# A nanobody against the Tdi1 C-terminal domain

A lone arginine stands out in a site otherwise made largely of prolines, hydrophobic side chains and a few acidic loop residues. The site belongs to the target, a T6SS immunity protein Tdi1 C-terminal domain-containing protein from Micrococcales.

Target sequence: MVTFDRFTPHAPIAAETIEQFAEHAPAGAVEMWRDYGAGAVGSDQFVRVIDPARGRQMLDGSIPLPETVVPMFTTGLADVVVWAQSMFLLYTFRWGTLQFTRDLTLDELTERMQDPTILDEDFRRQPYPLAATRQGIPAHEECFGFVPLLALGGPNKVTHLQKMGLYEHIAVITQLAGAPRPTGYLFEDE

Starting nanobody: QVQLVESGGGLVQAGDSLRLACAASGIVDYILEAGWFRQAPGKEREYIARINDFSGKTYYADSVKGRYTISRDNAKNTAYLQMNSLKPEDTANYYCAANAFTYGRRTFEIRYYWGQGTQVTVSS

A model of the two together, with the target as the first chain:
Amino acid sequence: MVTFDRFTPHAPIAAETIEQFAEHAPAGAVEMWRDYGAGAVGSDQFVRVIDPARGRQMLDGSIPLPETVVPMFTTGLADVVVWAQSMFLLYTFRWGTLQFTRDLTLDELTERMQDPTILDEDFRRQPYPLAATRQGIPAHEECFGFVPLLALGGPNKVTHLQKMGLYEHIAVITQLAGAPRPTGYLFEDE
Amino acid sequence: QVQLVESGGGLVQAGDSLRLACAASGIVDYILEAGWFRQAPGKEREYIARINDFSGKTYYADSVKGRYTISRDNAKNTAYLQMNSLKPEDTANYYCAANAFTYGRRTFEIRYYWGQGTQVTVSS
Repeated sequence: MVTFDRFTPHAPIAAETIEQFAEHAPAGAVEMWRDYGAGAVGSDQFVRVIDPARGRQMLDGSIPLPETVVPMFTTGLADVVVWAQSMFLLYTFRWGTLQFTRDLTLDELTERMQDPTILDEDFRRQPYPLAATRQGIPAHEECFGFVPLLALGGPNKVTHLQKMGLYEHIAVITQLAGAPRPTGYLFEDE
Repeated sequence: QVQLVESGGGLVQAGDSLRLACAASGIVDYILEAGWFRQAPGKEREYIARINDFSGKTYYADSVKGRYTISRDNAKNTAYLQMNSLKPEDTANYYCAANAFTYGRRTFEIRYYWGQGTQVTVSS
């Protein structure tokens, strides 16, 4: 059962949307969507639970979206987590990488997404807290993006993060730098 | 289409070693993981070894840990299973398997491939 210690609601997810995605979603997703809706996880609101139908709409053209792919989370640094073929896929657009999970449930993933050490080490959250302190927490469909782009060789400096539209930023990265490349399994380095 | 072909099976004595090979042919975008299963007559299939194609990290079932070693030769697109200190209980049909991943801007598919198997028989 998915449980968030702290959750900031954004909007409910319609029952019709939940029914539409139930067949393809990981176990526990229907309950998570009903219990929490779309919103932000944790006091820093780095991880966001998203409406999967909105996610598919807005990510169209930026990542592959076969019918069975379920967008589930974003981050304040424009990462995206989808469920596909019994795996979670983490797109880290700023680095141009795609990572996969092995035998991980939604409960286990969401527990890890509430662990500060895991967020810093596996999701590379480090520049987000300072940017959020300086510029305010991004809204549900906003992120911090690097200008110039990290994916094109720009410096990894927190002072280069600017608050911007989440899905627009993802589209720009994928248009200029191409699709993220598979680089390994998430959490395998533990 | 990807085809996996095993070789190296045979009849050996208890305590002997064997090396199995699994050659992949065909068009492959990415291999995520390659591995070996075995199935003895009348028993369930057992996942005994796997190797992550990205990191090179390996996994072994307790039944074979310390005796078997999985490796890859990327230049030949071939996975190997070195089996040492063989026991009669290791008698089985051995299958290689791989998850292959097709990924691009519009394409995402993970497919699972198995070989036809190679018999290993360990006599007392």

Every structure here is modelled, and every verdict on binding comes from a computed assessment of the interface, not a measurement. Residues are numbered sequentially along each chain, not by an antibody scheme. Each variant is built on, and compared with, the best design so far, called the working design.

## The binder's loops and the target's arginine

Variant 1 combines L32->Y in CDR1 with F108->V in CDR3, and predicted affinity is lower. One side chain grows and the other shrinks, but neither this variant nor the start docks reliably, so contacts cannot explain the drop. The start remains the working design.

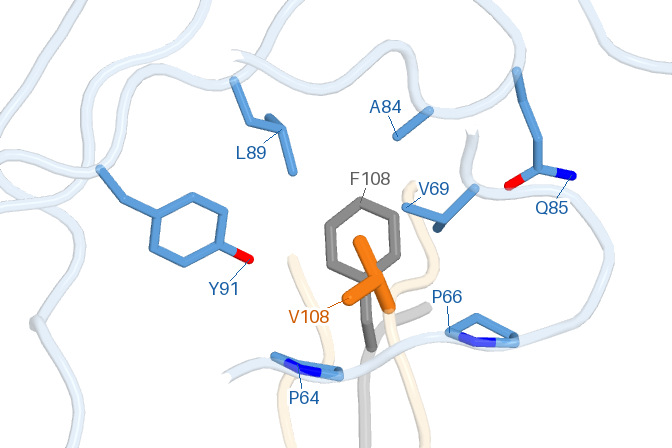
F108->V near target P64, P66, V69 and L89, with the old side chain gray, the new one orange and target residues blue. These views use one predicted model apiece and draw its polar contacts as dashes; the text follows the consensus of the predictions, so the two can differ.

Variant 2 makes E33->D in CDR1 and D53->G in CDR2, and predicted affinity is far higher. A well-defined pose appears, in which binder D33 forms a salt bridge with target R102 and both hydrogen-bonds to and rests against target Y185. Binder G53 has no stable contact, though glycine may ease the loop's turn or remove an unfavorable charge. Neither change is tested alone, and both enter the working design.

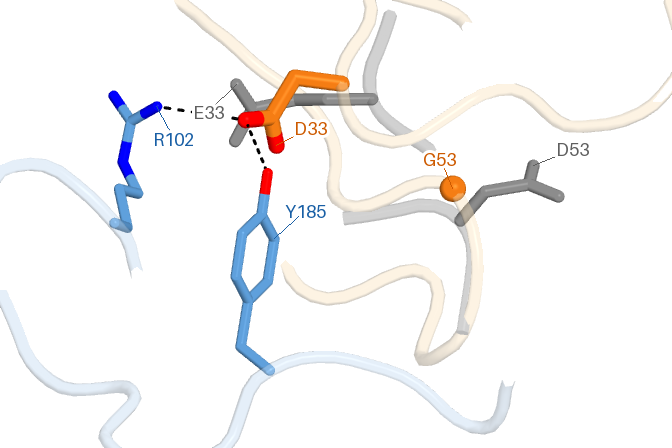
E33->D and D53->G with target R102 and Y185.

With R50->E and F54->T, both in CDR2, variant 3 has lower predicted affinity. Binder R50 lies against the like-charged target R102, and E50 turns that pairing into a salt bridge. However, binder F54 covers target P182, T183 and G184, whereas T54 keeps G184 and adds a hydrogen bond to the target's Y185 backbone. Losing the ring may cost more than the polar contacts return.

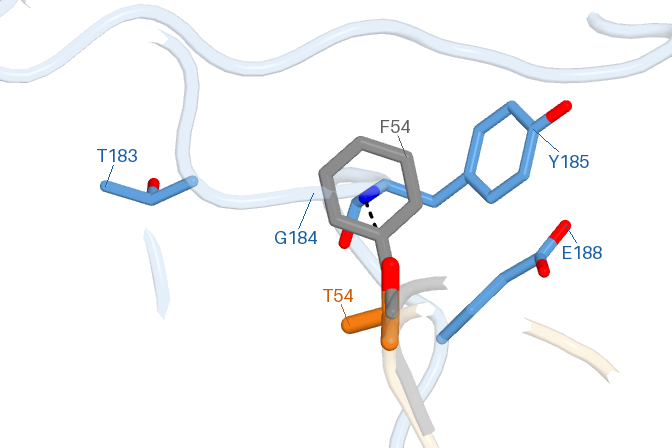
F54->T beside target T183, G184 and Y185, with the old binder laid onto the new pose.

## The hydrophobic strands and neighboring prolines

Variant 4 carries F101->I and I110->K in CDR3, and predicted affinity falls. Binder F101 reaches target F100 and P182, while isoleucine reaches only F100. Binder K110 still meets target M87 but loses a backbone hydrogen bond to target Q85. Despite new hydrogen bonds elsewhere, a smaller hydrophobe and a charge beside methionine probably suit this patch less well.

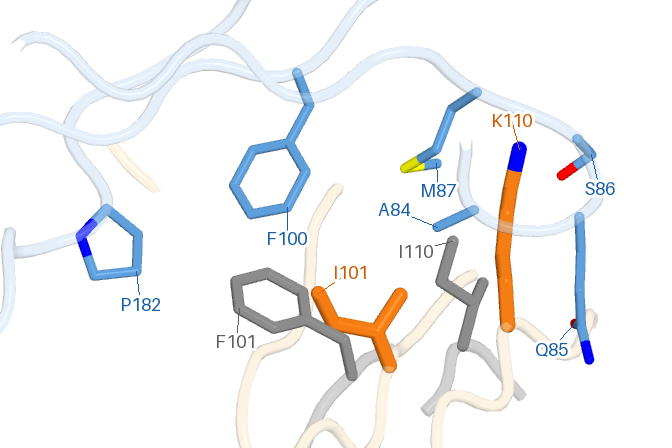
I110->K and F101->I with target Q85, M87, F100 and P182.

Y30->L and L32->Y, both in CDR1, give variant 5 far lower predicted affinity. In the working design, Y30 rests on target P182, and L32 fits among target M87, F100 and Y185. The variant has no dependable pose, possibly because tyrosine fits poorly in the leucine's space.

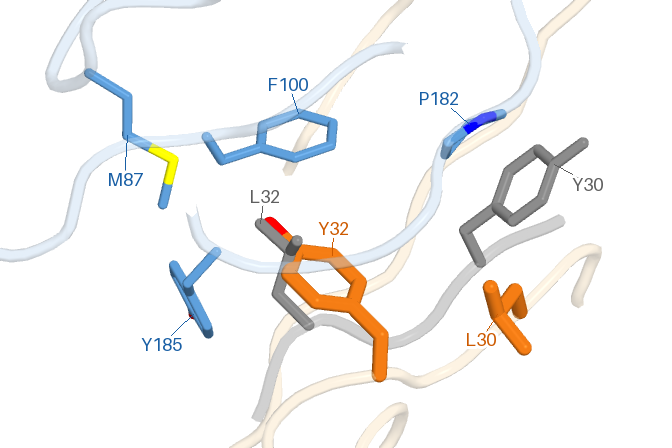
L32->Y and Y30->L near target M87, F100, P182 and Y185, with the variant laid onto the earlier design's pose.

Variant 6 pairs L32->W with Y59->K in CDR2; predicted affinity is much lower. Docking again becomes uncertain. Tryptophan may crowd the leucine's niche, while lysine replaces a tyrosine that hydrogen-bonds to target E188.

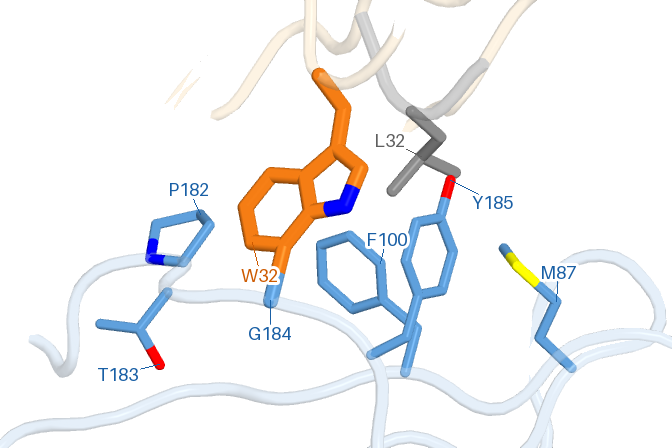
L32->W among target M87, F100 and Y185.

Variant 7 makes D33->E and, in CDR3, Y103->T, leaving predicted affinity about level. Binder E33 keeps the salt bridge to target R102 but lets go of target Y185. Binder Y103 lies against target P64, L98 and P182 and hydrogen-bonds to the P180 backbone, while threonine only grazes P64. The contacts do not explain why these losses cost so little. Glutamate's acceptability here hints that D53->G matters in variant 2, which remains the working design.

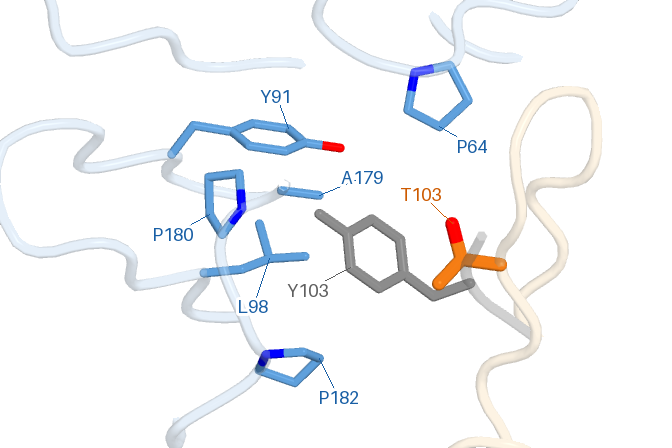
Y103->T with target P64, L98, P180 and P182.

For variant 8, with A100->I and T107->S in CDR3, predicted affinity is higher. Neither side chain at binder position 100 holds a target contact, and S107 merely brushes target P64 and P66, where threonine brushes P64. Elsewhere, binder F54 gains target Y185 and binder Y103 gains target A179, so the benefit may be indirect, through loop shape. Both changes join the working design.

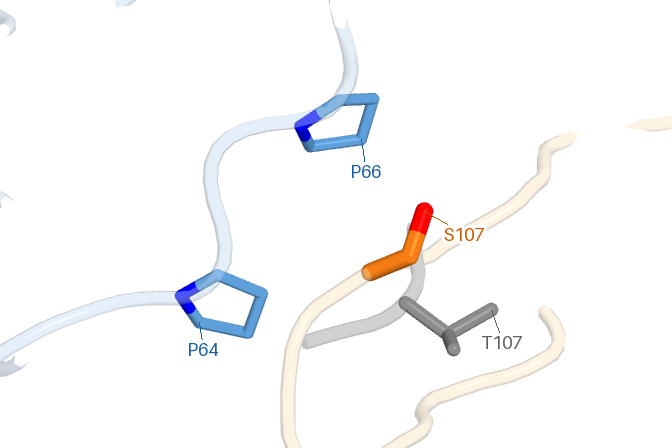
T107->S beside target P64 and P66.

## Around the target's C-terminal loop

Variant 9 introduces S55->Y and Y59->H in CDR2, and predicted affinity drops sharply. Binder Y55 lies on target E190 as serine does, while H59 loses a faint contact with target E188. Although binder I110 gains contacts, binder L32, F54 and Y103 lose target M87, F100 and L98, respectively. Changes at this edge may unsettle the hydrophobic center.

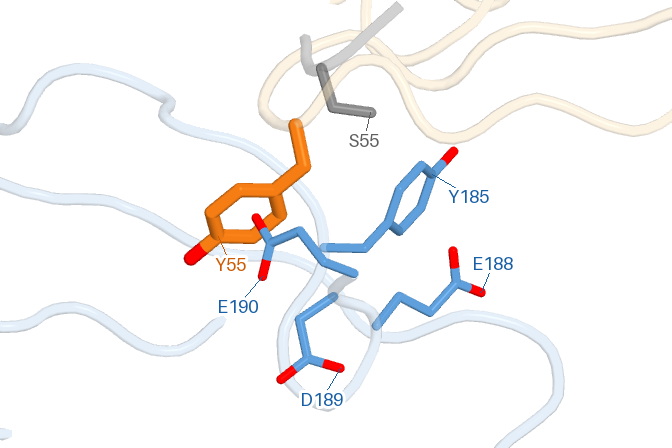
S55->Y near target Y185, E188 and E190.

Y30->H in CDR1 and N99->K in CDR3 lower the predicted affinity of variant 10. Histidine only skims target P182, where tyrosine lies against it. Lysine, like asparagine, makes only glancing contact with target M87, and it also brushes target Y185. Poorer coverage of the proline or a charge near nonpolar surface could be responsible.

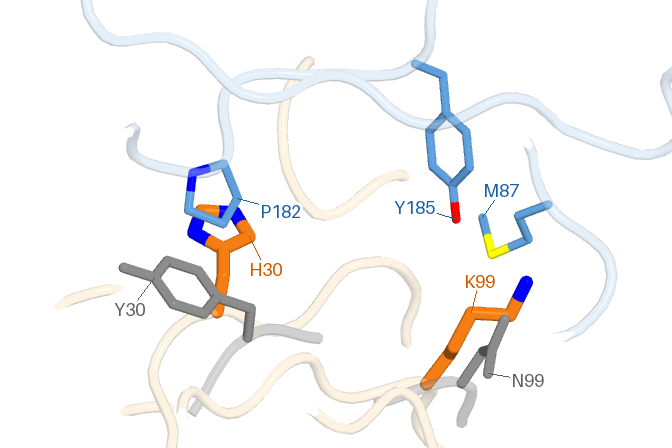
N99->K and Y30->H with target M87, P182 and Y185.

Variant 11 combines D33->R with G104->S in CDR3, and predicted affinity is far lower. No reliable pose remains. Arginine replaces the partner of target R102 with a like charge, a plausible cause. Binder G104 hardly meets target P64, but its flexibility may also matter.

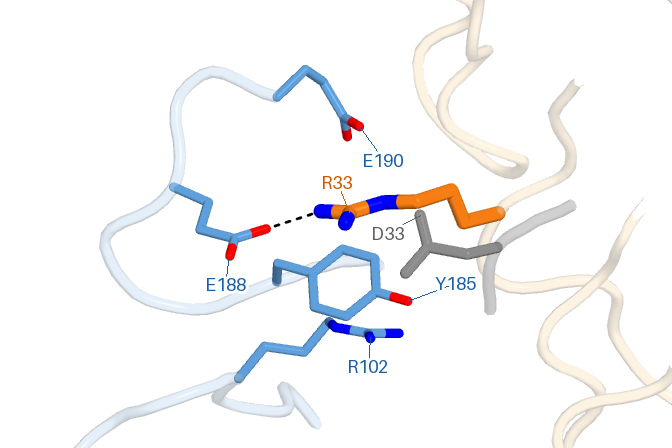
D33->R with target R102, Y185, E188 and E190.

## The patch around target F100

With L32->A and F101->W, variant 12 shows much lower predicted affinity. Both original side chains touch target F100, with binder L32 also reaching target M87 and binder F101 reaching target L98 and P182. The variant cannot be placed with confidence; alanine may leave a gap, and tryptophan may overfill its space.

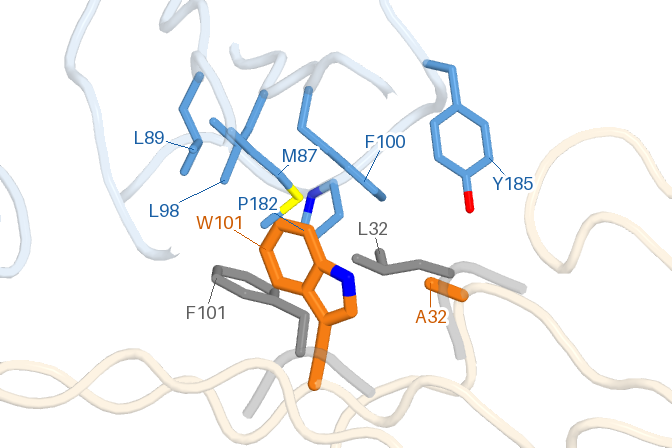
F101->W and L32->A around target M87, L98, F100 and P182.

Variant 13 makes N52->F in CDR2 along with F101->Q, and predicted affinity falls steeply. The pose is again unresolved. Binder N52 rests on target Y185 and gives target E188 a hydrogen bond that a phenylalanine side chain cannot supply. Glutamine replaces a ring in hydrophobic surroundings with a polar amide. Either mismatch could account for the loss.

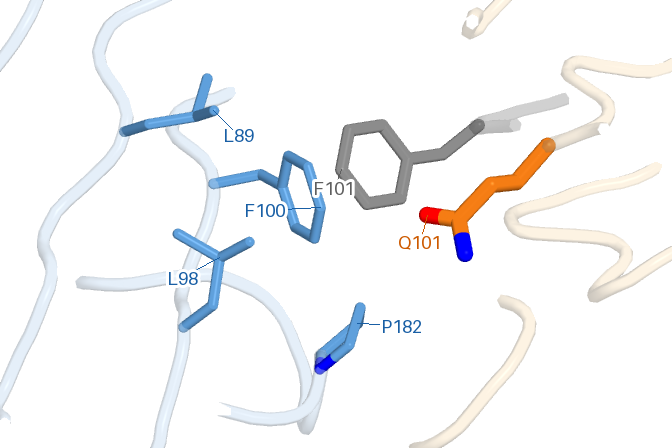
F101->Q near target L89, L98, F100 and P182, with the variant laid onto the earlier design's pose.

## CDR1 contacts and the edge at target D60

Variant 14 carries Y30->W and, in CDR3, R106->Y; its predicted affinity is lower. Tryptophan keeps the contact with target P182, but binder R106's salt bridge to target D60 disappears, and tyrosine finds no lasting partner. The missing charge pair seems the likelier cause.

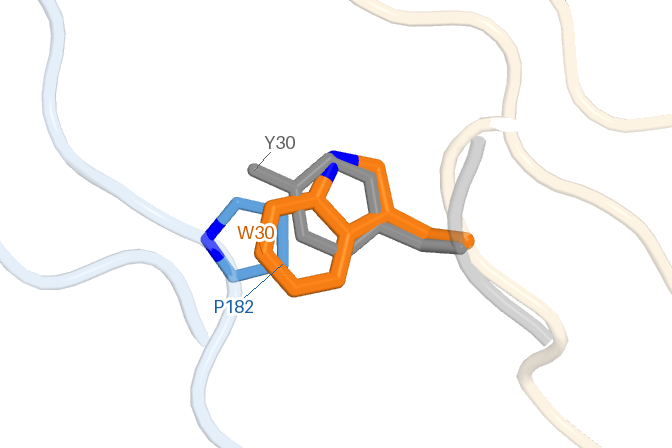
Y30->W beside target P182.

L32->Y and R106->P leave variant 15 with far lower predicted affinity, and without a trustworthy pose. Tyrosine again replaces the leucine that sits on target M87 and F100. Proline cannot pair with target D60 and may also distort CDR3.

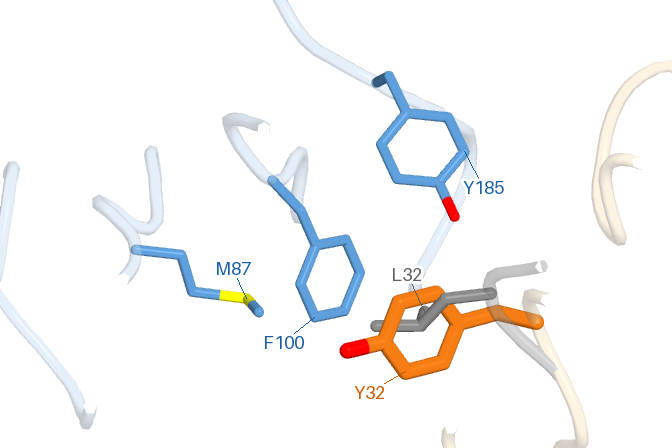
L32->Y with target M87, F100 and Y185.

In variant 16, L32->M and F54->Q bring a large fall in predicted affinity. Methionine keeps the leucine's contacts and adds target Y185. Glutamine retains target G184 and Y185 and hydrogen-bonds to the latter's backbone, but gives up target F100, P182 and T183. Binder Y30 also gains hydrogen bonds to the target backbone. As in variant 3, polar contacts appear a poor substitute for the ring.

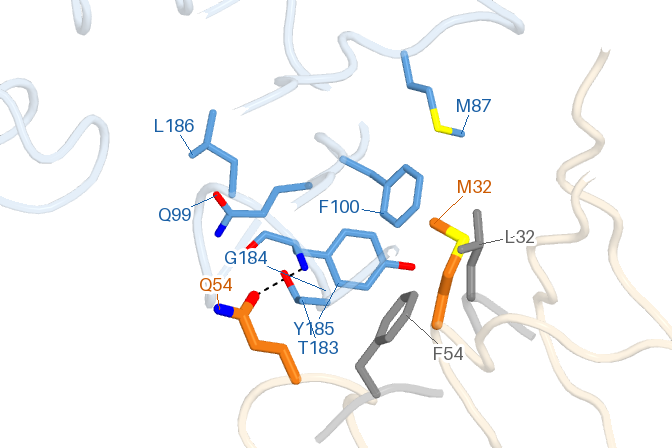
F54->Q and L32->M with target M87, F100, G184 and Y185.

Variant 17 pairs I31->P in CDR1 with R106->K, and predicted affinity is much lower. Lysine keeps the positive charge but loses the salt bridge to target D60, only grazing target P64. Binder position 31 has no stable target contact before or after, though proline could strain the backbone next to binder L32 and D33.

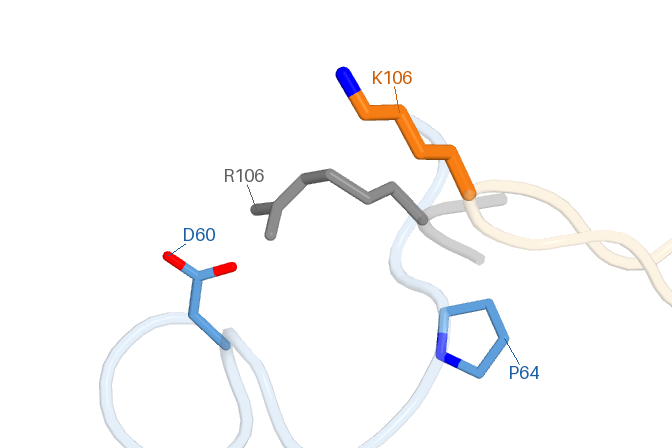
R106->K near target D60 and P64.

## The whole interface

The best design is variant 8, which carries E33->D, D53->G, A100->I and T107->S. Its interface is confidently modelled, and its predicted affinity is far higher than the start's.

Final sequence: QVQLVESGGGLVQAGDSLRLACAASGIVDYILDAGWFRQAPGKEREYIARINGFSGKTYYADSVKGRYTISRDNAKNTAYLQMNSLKPEDTANYYCAANIFTYGRRSFEIRYYWGQGTQVTVSS

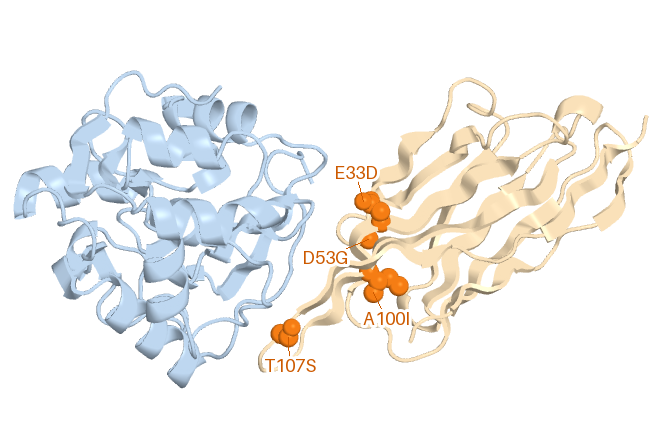
The final complex, with the target pale blue, the binder pale orange and side chains that differ from the start as orange spheres.

Because changes come in pairs, preferences at single positions are inferences. The predictions favor a hydrophobic center, with leucine at binder position 32 and phenylalanines at 54 and 101 covering target M87, L98, F100 and P182 through Y185. Binder Y30, F108 and I110 extend that coverage, with F108 lying on target P64, P66, V69, A84 and L89. Binder Y103 touches a broad area but appears more replaceable.

Around this center, the predictions favor an acid at binder position 33 for target R102, asparagine at 52 for target E188, and arginine at 106 for target D60. They also favor a binder carrying G53, I100 and S107, although these make little direct contact. They disfavor aromatic or very small side chains at binder position 32, polar replacements for the rings at 54 and 101, a positive charge at 33, and loss of the arginine at 106, even to lysine.